A phenylalanine on a target helix sat at the centre of this site, with hydrophobic side chains from each of a nanobody's binding loops (CDRs) gathered around its ring. The target was a glycosyltransferase from Bacillota, possibly a single domain of it. All structures and binding outcomes here were predictions, with no experimental measurement behind them.

Target sequence: MIFVTVGTHEQSFDRLLIEIDRYAKENCLSKESIVVQKGYSNYELKHVTAQTMFSIEEMSNFYEKADLILTHGGPGSMFPAWILGKPIIAIPRQAKFNEHVDNHQLEFCDFMESKGKLVAVKDISELSNTIDVVMKKVQIKGHESKTQLFLDRFESEVESILGGQR

Starting nanobody: QVQLVETGGGLVQAGGSLRLSCAASGNISSIEVMGWFRQAPGKQRELVAAIDSDGIPVYADSVKGRFTISRDNTKGSVYLQMNSLKPEDTAVYYCAAIDEYSMDMEFPYWGRGTQVTVSS

Structure prediction before any mutation:
């Protein structure tokens, strides 16, 4: 299952929502395969399970059940996925698309990607291929779960957060 | 910048309850994550619970089912309801925060801490 969240920001993120709906249609996915928290977007998704907001319990369950998390470039939306050791594709909001007032999410995503902590997608046309590549990496690594593959990369960072110095 | 002040620590009997509060000041609208860490004598600081701006909580396994984190985004406050307290919960509890301009998932903002002591 893929969980997609755009956060609670009032600005729309239709660029992402349109592409994930197209991906589900093109790959003939069941509606339960992708779950989307769409926020205040006006785009009506047709091929995925989507709501404006989910309950806190539902959101927590989606983070726990997901094989892959797609989110915007905010630390808040990434943090539950990071602590749970989930694979993350981040789509940073960009000022040129009127998704945010500045481009600080681009800088954050570039930094985190350079550390191997997530995969960033800045050009939405690359999202579908990026999803396929991330999902294949788990299969190529000898039937290890996707969680175990990403846990190996994140374990030192979680230990640093939990036991780190000021 | 963000400043954090903890209150609500104290002495409590095993099986009792305590509620911690943390008030943020400064640029509270930029806060993405608030959380509670603790450090027991002779141990490393550990995450207890954290909550994002959407209200999604994460908990350490040792406190699941006993502790509840909650957040008031308007006030920039985070709370930790601690039930069924055990002597091993004795620690200094620190409030911490991440803002939207943080360059890593490390917590740059910390309170001074509040002591929680659970007697048997």
């Amino acid at each position: 299952m893929i969980f997609v969240t755009v956060g609670t920001h009032e600005q729309s993120f239709d660029r992402l929502l349109i592409e994930i709906d197209r991906y589900a249609k093109e790959n003939c996915l069941s509606k339960e395969s992708i779950v989307v928290q769409k926020g205040y977007s006006n785009y009506e998704l047709k091929h995925v399970t989507a709501q404006t907001m989910f309950s806190i319990e539902e959101m927590s369950n989606f983070y726990e059940k997901a094989d892959l998390i797609l989110t915007h470039g905010g630390p808040g939306s990434m943090f539950p996925a990071w602590i749970l050791g989930k694979p993350i594709i981040a789509i940073p909001r960009q000022a040129k698309f009127n998704e945010h007032v500045d481009n600080h999410q681009l800088e954050f995503c570039d930094f985190m990607e350079s550390k191997g902590k997530l995969v960033a997608v800045k050009d939405i046309s690359e999202l579908s291929n990026t999803i396929d590549v991330v999902m294949k990496k788990v299969q190529i690594k000898g039937h290890e779960s996707k969680t175990q593959l990403f846990l190996d990369r994140f374990e030192s960072e979680v230990e640093s957060i939990l036991g780190g110095q000021r | 910048q963000v400043q954090l002040v903890e209150t609500g620590g104290g002495l409590v009997q095993a099986g009792g309850s305590l509620r911690l509060s943390c008030a943020a000041s400064g640029n509270i609208s930029s806060i993405e994550v608030m959380g509670w860490f603790r450090q027991a004598p002779g141990k490393q600081r550990e995450l207890v619970a954290a909550i994002d701006s959407d209200g999604i909580p994460v908990y350490a396994d040792s406190v699941k089912g006993r502790f509840t984190i909650s957040r008031d985004n308007t006030k920039g406050s985070v709370y930790l309801q601690m039930n069924s307290l055990k002597p091993e919960d004795t620690a200094v509890y620190y409030c911490a925060a991440i803002d939207e301009y943080s360059m890593d998932m490390e917590f740059p903002y910390w309170g001074r801490g509040t002591q929680v002591t659970v007697s048997s």

Numbering ran sequentially along each chain, without an antibody scheme, and the central phenylalanine was target Phe79. Each round made substitutions in the parent, the best nanobody so far.

## Round 1: Ser29Phe, Val58His, Met103Lys

Binder Ser29 in CDR1 had no steady target contact. Val58 in CDR2 lay against target Phe79, Pro80 and Ile83, and Met103 in CDR3 against target Phe111. The verdict on this variant was a much improved predicted binder, and it became the parent.

Phe29 stayed clear of the target, His58 kept only Ile83, and binder Ile98 left Phe79. Lys103 formed a salt bridge with target Glu107, a plausible source of the gain, although the substitutions were made together.

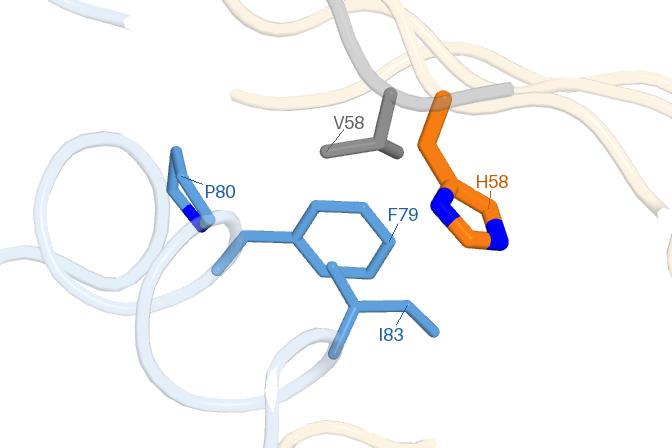
Val58His beside target Phe79, Pro80 and Ile83, with the old side chain gray, the new one orange and target residues blue. Dashes in these pictures mark polar contacts in a single prediction; the text follows the consensus of the predictions, so the two can differ.

## Round 2: Lys103Tyr

Tyrosine replaced the binder lysine paired with target Glu107. The change was judged detrimental to predicted binding and was dropped.

Tyr103 rested on target Phe111, as methionine had, and binder Ile56 lost contact with target Pro80. Charge pairing apparently suited this position better than hydrophobic packing.

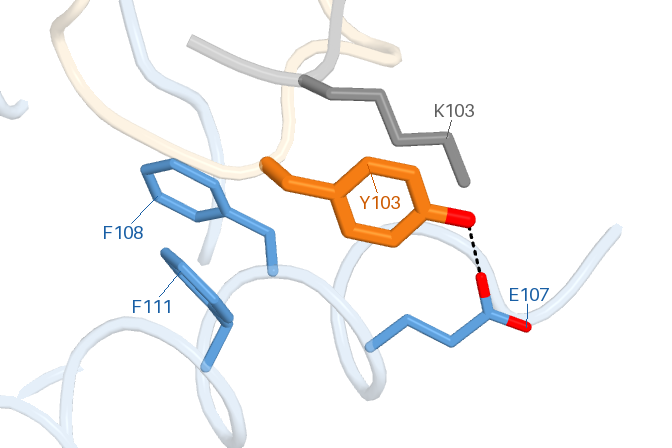
Lys103Tyr with target Glu107, Phe108 and Phe111.

## Round 3: Tyr101Leu

Binder Tyr101 in CDR3 packed against target His104. The effect of leucine on predicted binding was strongly negative, and the parent stood.

The variant could not be placed reliably on the target. A branched side chain may have been a poor replacement for a flat ring against histidine.

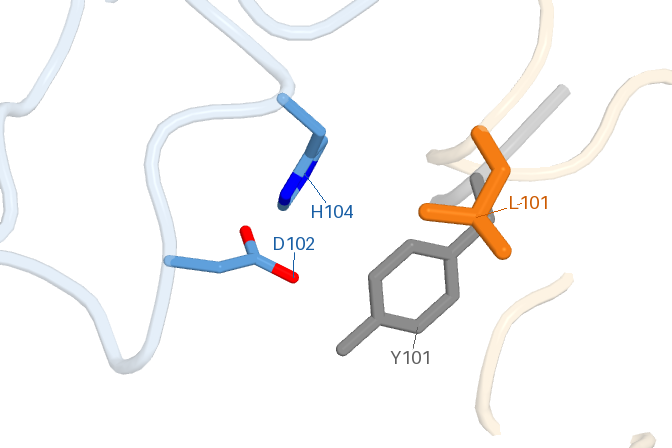
Tyr101Leu with target Asp102 and His104.

## Round 4: Ile56Val, His58Leu, Asp99Tyr

Binder Ile56 sat among target Met59, Tyr63 and Pro80, His58 touched target Ile83, and Asp99 grazed target Pro75. In the parent, this trio seemed highly unfavorable to modelled binding and was discarded.

No dependable complex emerged. Valine may have underfilled its hydrophobic patch, but any of the substitutions could have been responsible.

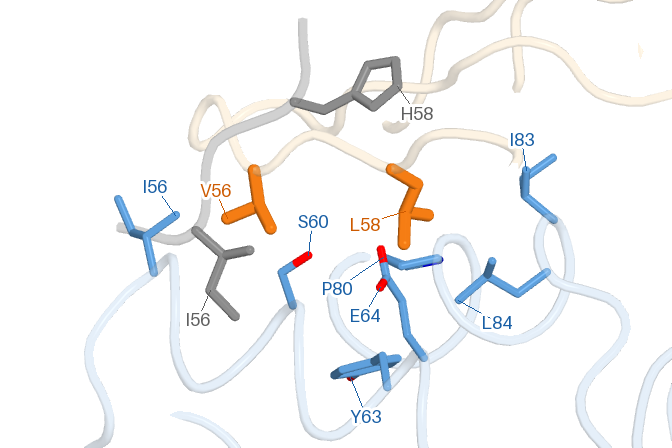
Ile56Val and His58Leu near target Ile56, Tyr63, Pro80 and Ile83.

## Round 5: Pro108Asp

Binder Pro108, late in CDR3, had no lasting contact with the target. Applied to the parent, aspartate favored predicted binding and was carried forward.

Asp108 made no steady contact either, but binder Ile98 returned to target Phe79 and Tyr101 gained a hydrogen bond to target Asp102. Removing proline's backbone constraint may have let the loop settle differently.

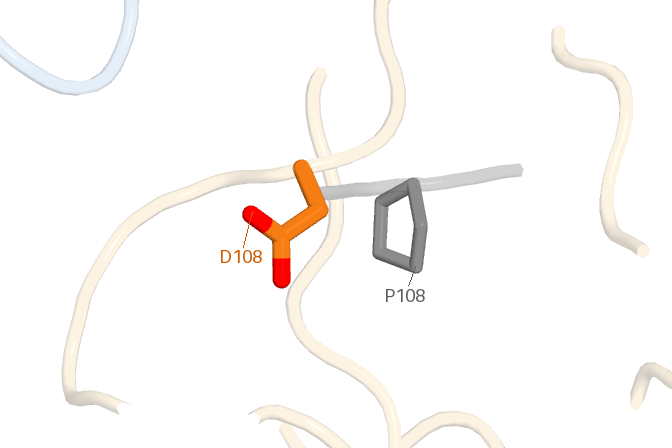
Pro108Asp, with no target residue close enough to be drawn.

## Round 6: Tyr101Leu

This substitution was repeated in the new parent, where Tyr101 both leaned on target His104 and bonded to target Asp102. The result was a severely impaired binder by prediction, so tyrosine stayed.

Leu101 still reached His104 but had no hydroxyl for Asp102. Since leucine had also fared poorly before that bond appeared, the aromatic ring probably mattered too.

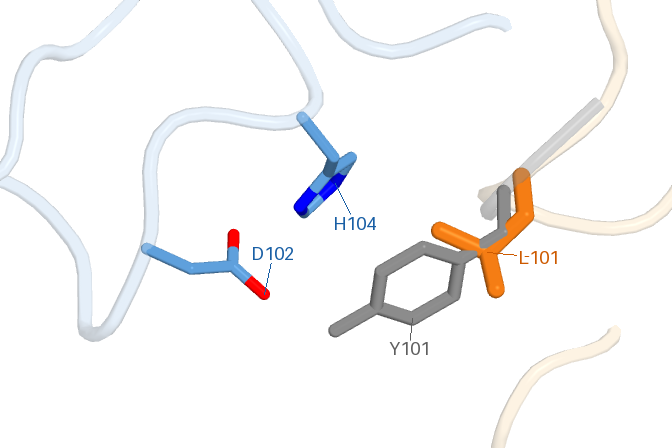
Tyr101Leu alongside target Asp102 and His104.

## Round 7: Val33Ile

Binder Val33 in CDR1 lay against target Phe79. Isoleucine was rated very detrimental to computed binding and was not kept.

Ile33 reached target Pro75 and Gly76 as well as Phe79, while binder Ile98 lost its hold on the ring. The extra carbon may have crowded a space that valine already filled.

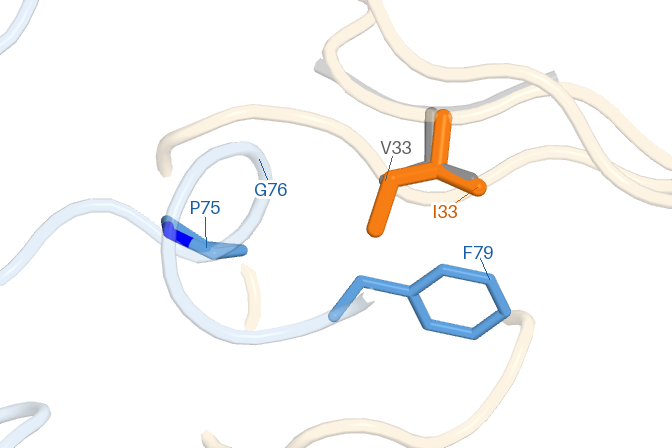
Val33Ile with target Pro75, Gly76 and Phe79.

## Round 8: Glu32Ile

Binder Glu32 in CDR1 covered target Pro75 and Gly76 and hydrogen-bonded to the Gly76 backbone. Isoleucine had a large negative effect on predicted binding, leaving the parent unchanged.

The variant's placement was uncertain. A hydrocarbon side chain cannot hydrogen-bond, so the target backbone probably lost a partner.

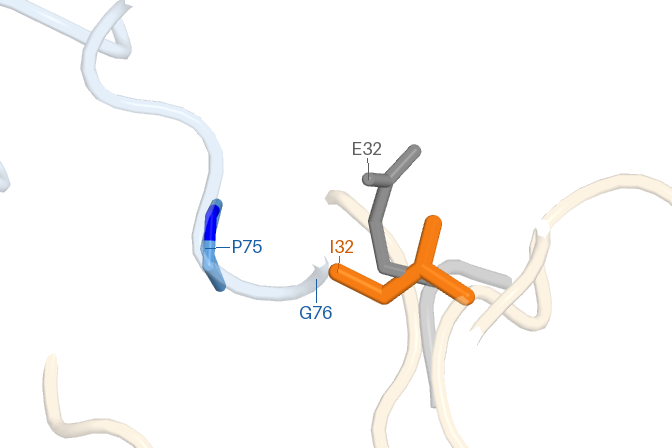
Glu32Ile with target Pro75 and Gly76.

## Round 9: Phe107Gln

Binder Phe107 in CDR3 packed against target Phe79. Glutamine in its place appeared very unfavorable to modelled binding and was set aside.

No trustworthy binding mode was found. Exchanging a ring for a polar amide presumably weakened the hydrophobic cluster around Phe79.

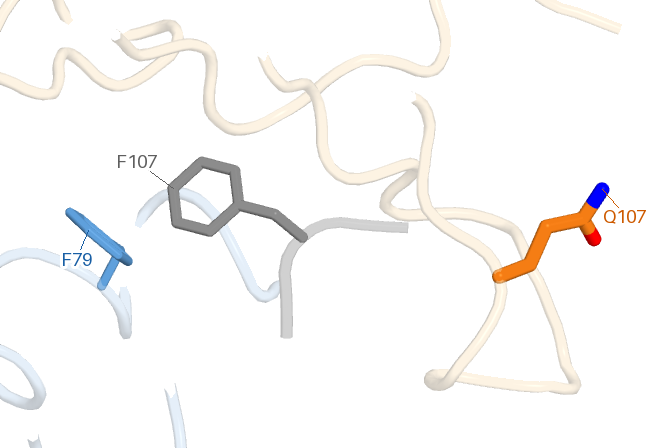
Phe107Gln near target Phe79, with the variant laid onto the earlier design's pose.

## Round 10: Asp52Asn

Binder Asp52 in CDR2 rested against target Gly76. Introduced into the parent, asparagine favored predicted binding and was adopted.

Asn52 kept that contact and added a hydrogen bond to the Gly76 backbone. Asparagine is close to aspartate in shape but is neutral and can donate hydrogen bonds, which likely suited this spot.

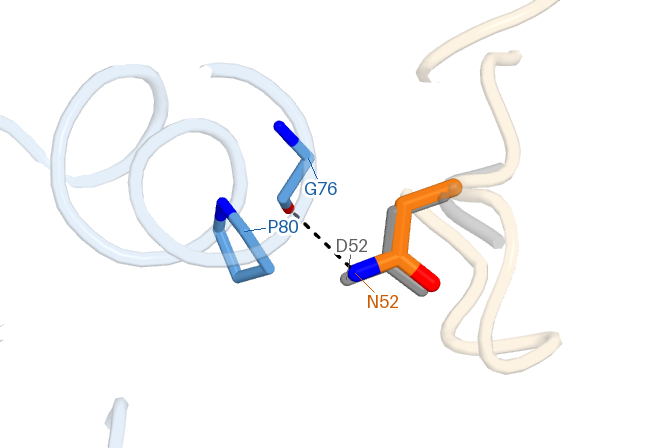
Asp52Asn with target Gly76 and Pro80.

## Round 11: His58Met, Glu100Ala, Ser102Ile

Binder His58 touched target Ile83, Glu100 hydrogen-bonded to target His100 and His104, and Ser102 brushed target Phe108. The predicted verdict was a greatly impaired binder, and the parent remained.

Met58 spread over target Pro80, Ile83 and Leu84, and Ile102 met target Pro75 and Phe108. Ala100 only skimmed Pro75 and His104. The lost histidine bonds may have outweighed the added packing, though Glu100Ala was never tried alone.

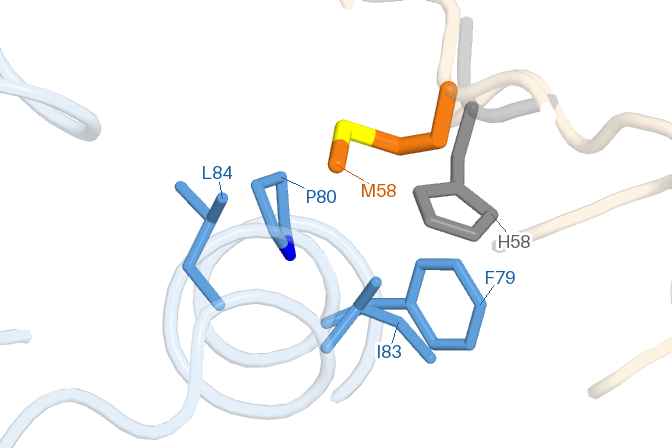
His58Met with target Phe79, Pro80, Ile83 and Leu84.

## Round 12: Met105Tyr

Binder Met105 in CDR3 nestled among target Pro75, Met78, Phe79, Trp82, Phe108 and Met112. Tyrosine was judged highly detrimental to expected binding and was rejected.

Tyr105 bonded to the Pro75 backbone and reached target Ile161, but left Met78 and Phe79. Binder Ile98 lost Phe79 and Glu100 lost target His104, while binder Phe37 and Leu47 met target Leu162. This suggested that a rigid ring shifted the nanobody where flexible methionine had fitted.

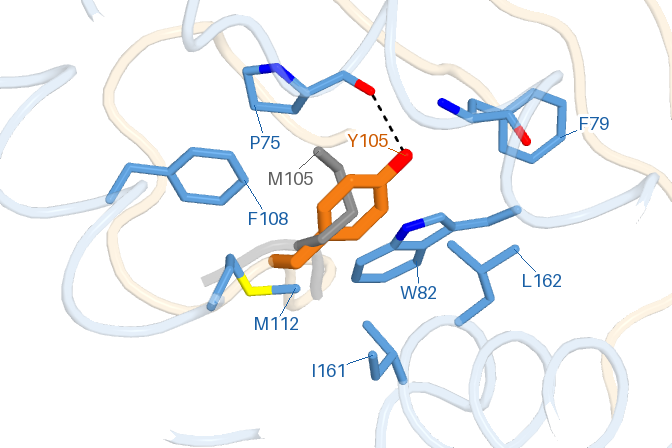
Met105Tyr among target Pro75, Phe79, Trp82, Phe108, Met112 and Ile161.

## Round 13: Ser102Thr

Binder Ser102 in CDR3 made only glancing contact with target Phe108. The effect of threonine on predicted binding was about neutral, and serine was retained.

Thr102 packed against target Pro75 and Phe108. The added methyl group apparently had room but contributed little.

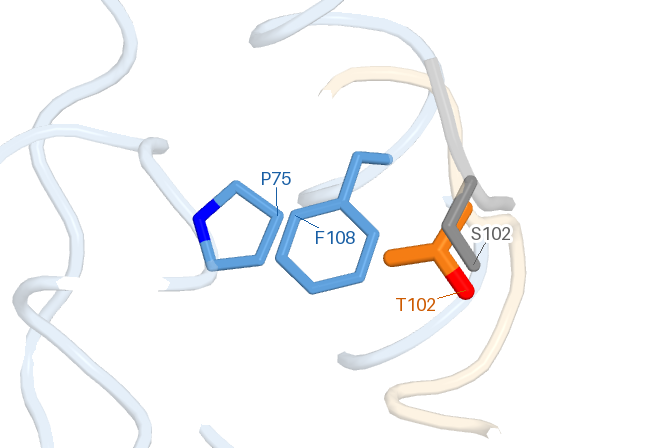
Ser102Thr with target Pro75 and Phe108.

## Round 14: Glu32Gln, Val33Ile, Asn52Gln

Binder Glu32 and Asn52 both bonded to the target Gly76 backbone, and Val33 touched target Phe79. Together, the substitutions seemed unfavorable to computed binding and were dropped.

Gln32 lost its bond, whereas Gln52 kept its own and reached target Pro80. Ile33 again extended to target Pro75 and Gly76 as binder Ile98 left Phe79. The contacts did not explain why the predicted loss was milder than with Val33Ile alone.

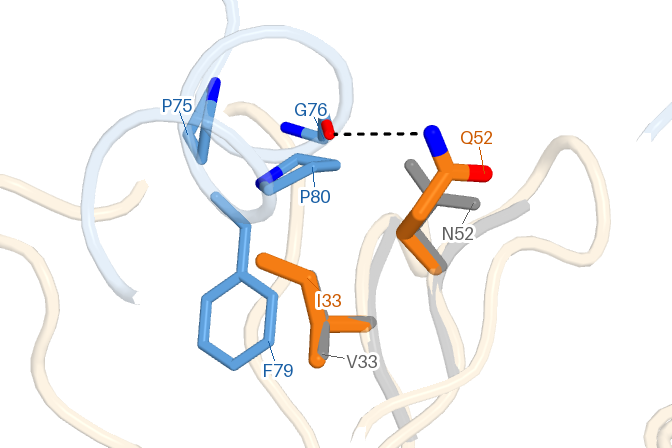
Val33Ile and Asn52Gln with target Pro75, Gly76, Phe79 and Pro80, the old binder laid onto the new pose.

## Round 15: Asn52Asp, Gly55Ser, Glu100Arg

Binder Asn52 bonded to target Gly76, Gly55 grazed target Ile56, and Glu100 bonded to target His100 and His104. Applied to the parent, this set strongly disfavored predicted binding and went no further.

The complex could not be modelled with confidence. Asn52Asp undid an earlier gain, and arginine reversed the charge facing the histidines. Both may have contributed, and the role of Ser55 was unknown.

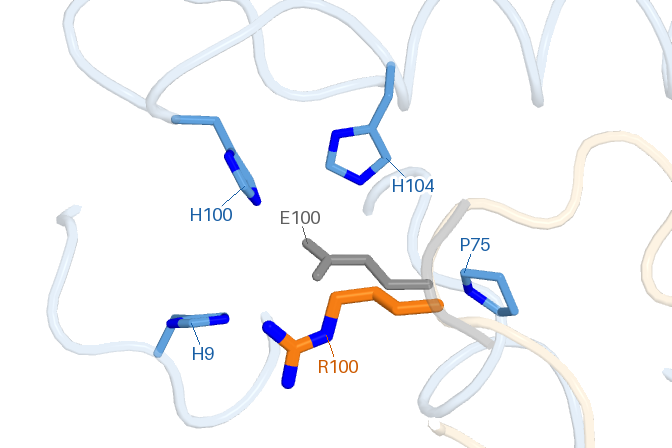
Glu100Arg near target His9, Pro75, His100 and His104, with the variant laid onto the earlier design's pose.

## Round 16: Asn52Tyr, Ile56Val, Asp104Asn

Binder Asn52 bonded to target Gly76, and Ile56 contacted target Met59, Tyr63 and Pro80. Asp104 lay on target Phe111 and formed a salt bridge with target Lys117. The variant emerged as a much poorer predicted binder, and the parent was kept.

It had no well-defined position on the target. Added bulk beside Gly76, reduced packing and a lost charge pair were all possible causes.

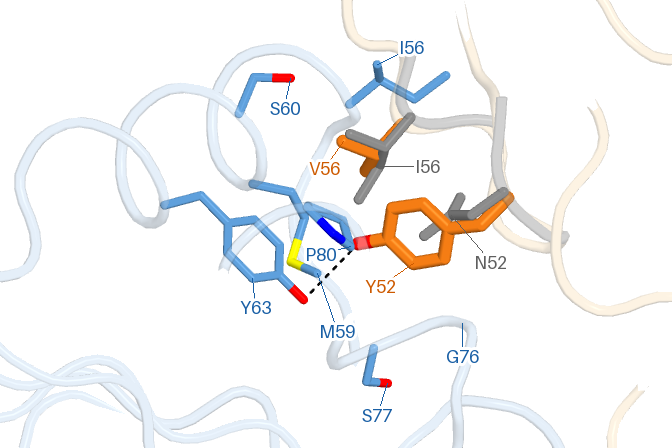
Ile56Val and Asn52Tyr near target Met59, Tyr63, Gly76 and Pro80.

## What the predictions favored

The best design came from round 10 and carried Ser29Phe, Asp52Asn, Val58His, Met103Lys and Pro108Asp. It had a confidently modelled interface and was predicted to bind far better than the starting nanobody.

Final nanobody: QVQLVETGGGLVQAGGSLRLSCAASGNIFSIEVMGWFRQAPGKQRELVAAINSDGIPHYADSVKGRFTISRDNTKGSVYLQMNSLKPEDTAVYYCAAIDEYSKDMEFDYWGRGTQVTVSS

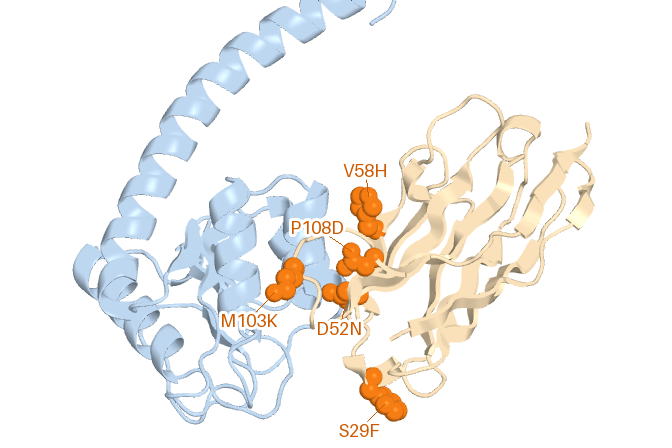
The final complex, with the target pale blue, the binder pale orange and side chains that differ from the start as orange spheres.

The predictions favored a snug hydrophobic cluster around target Phe79, built from binder Val33, Ala50, Ile98, Phe107 and a flexible Met105. Nearby, binder Ile56 covered target Met59, Tyr63 and Pro80, though it was never varied alone.

Around that core they favored matched polar groups: binder Glu32 and Asn52 for the target Gly76 backbone, aromatic Tyr101 for target Asp102 and His104, and Lys103 for target Glu107. Binder Glu100, facing the target histidines, and Asp104, facing target Lys117, also looked worth keeping, on the weaker evidence of combined substitutions. Away from the interface, aspartate was preferred to proline at binder position 108.

The changes to avoid, by these predictions, were extra bulk at binder positions 33 and 105, loss of the rings at 101 and 107, and trading a hydrogen bond or salt bridge for hydrophobic contact alone.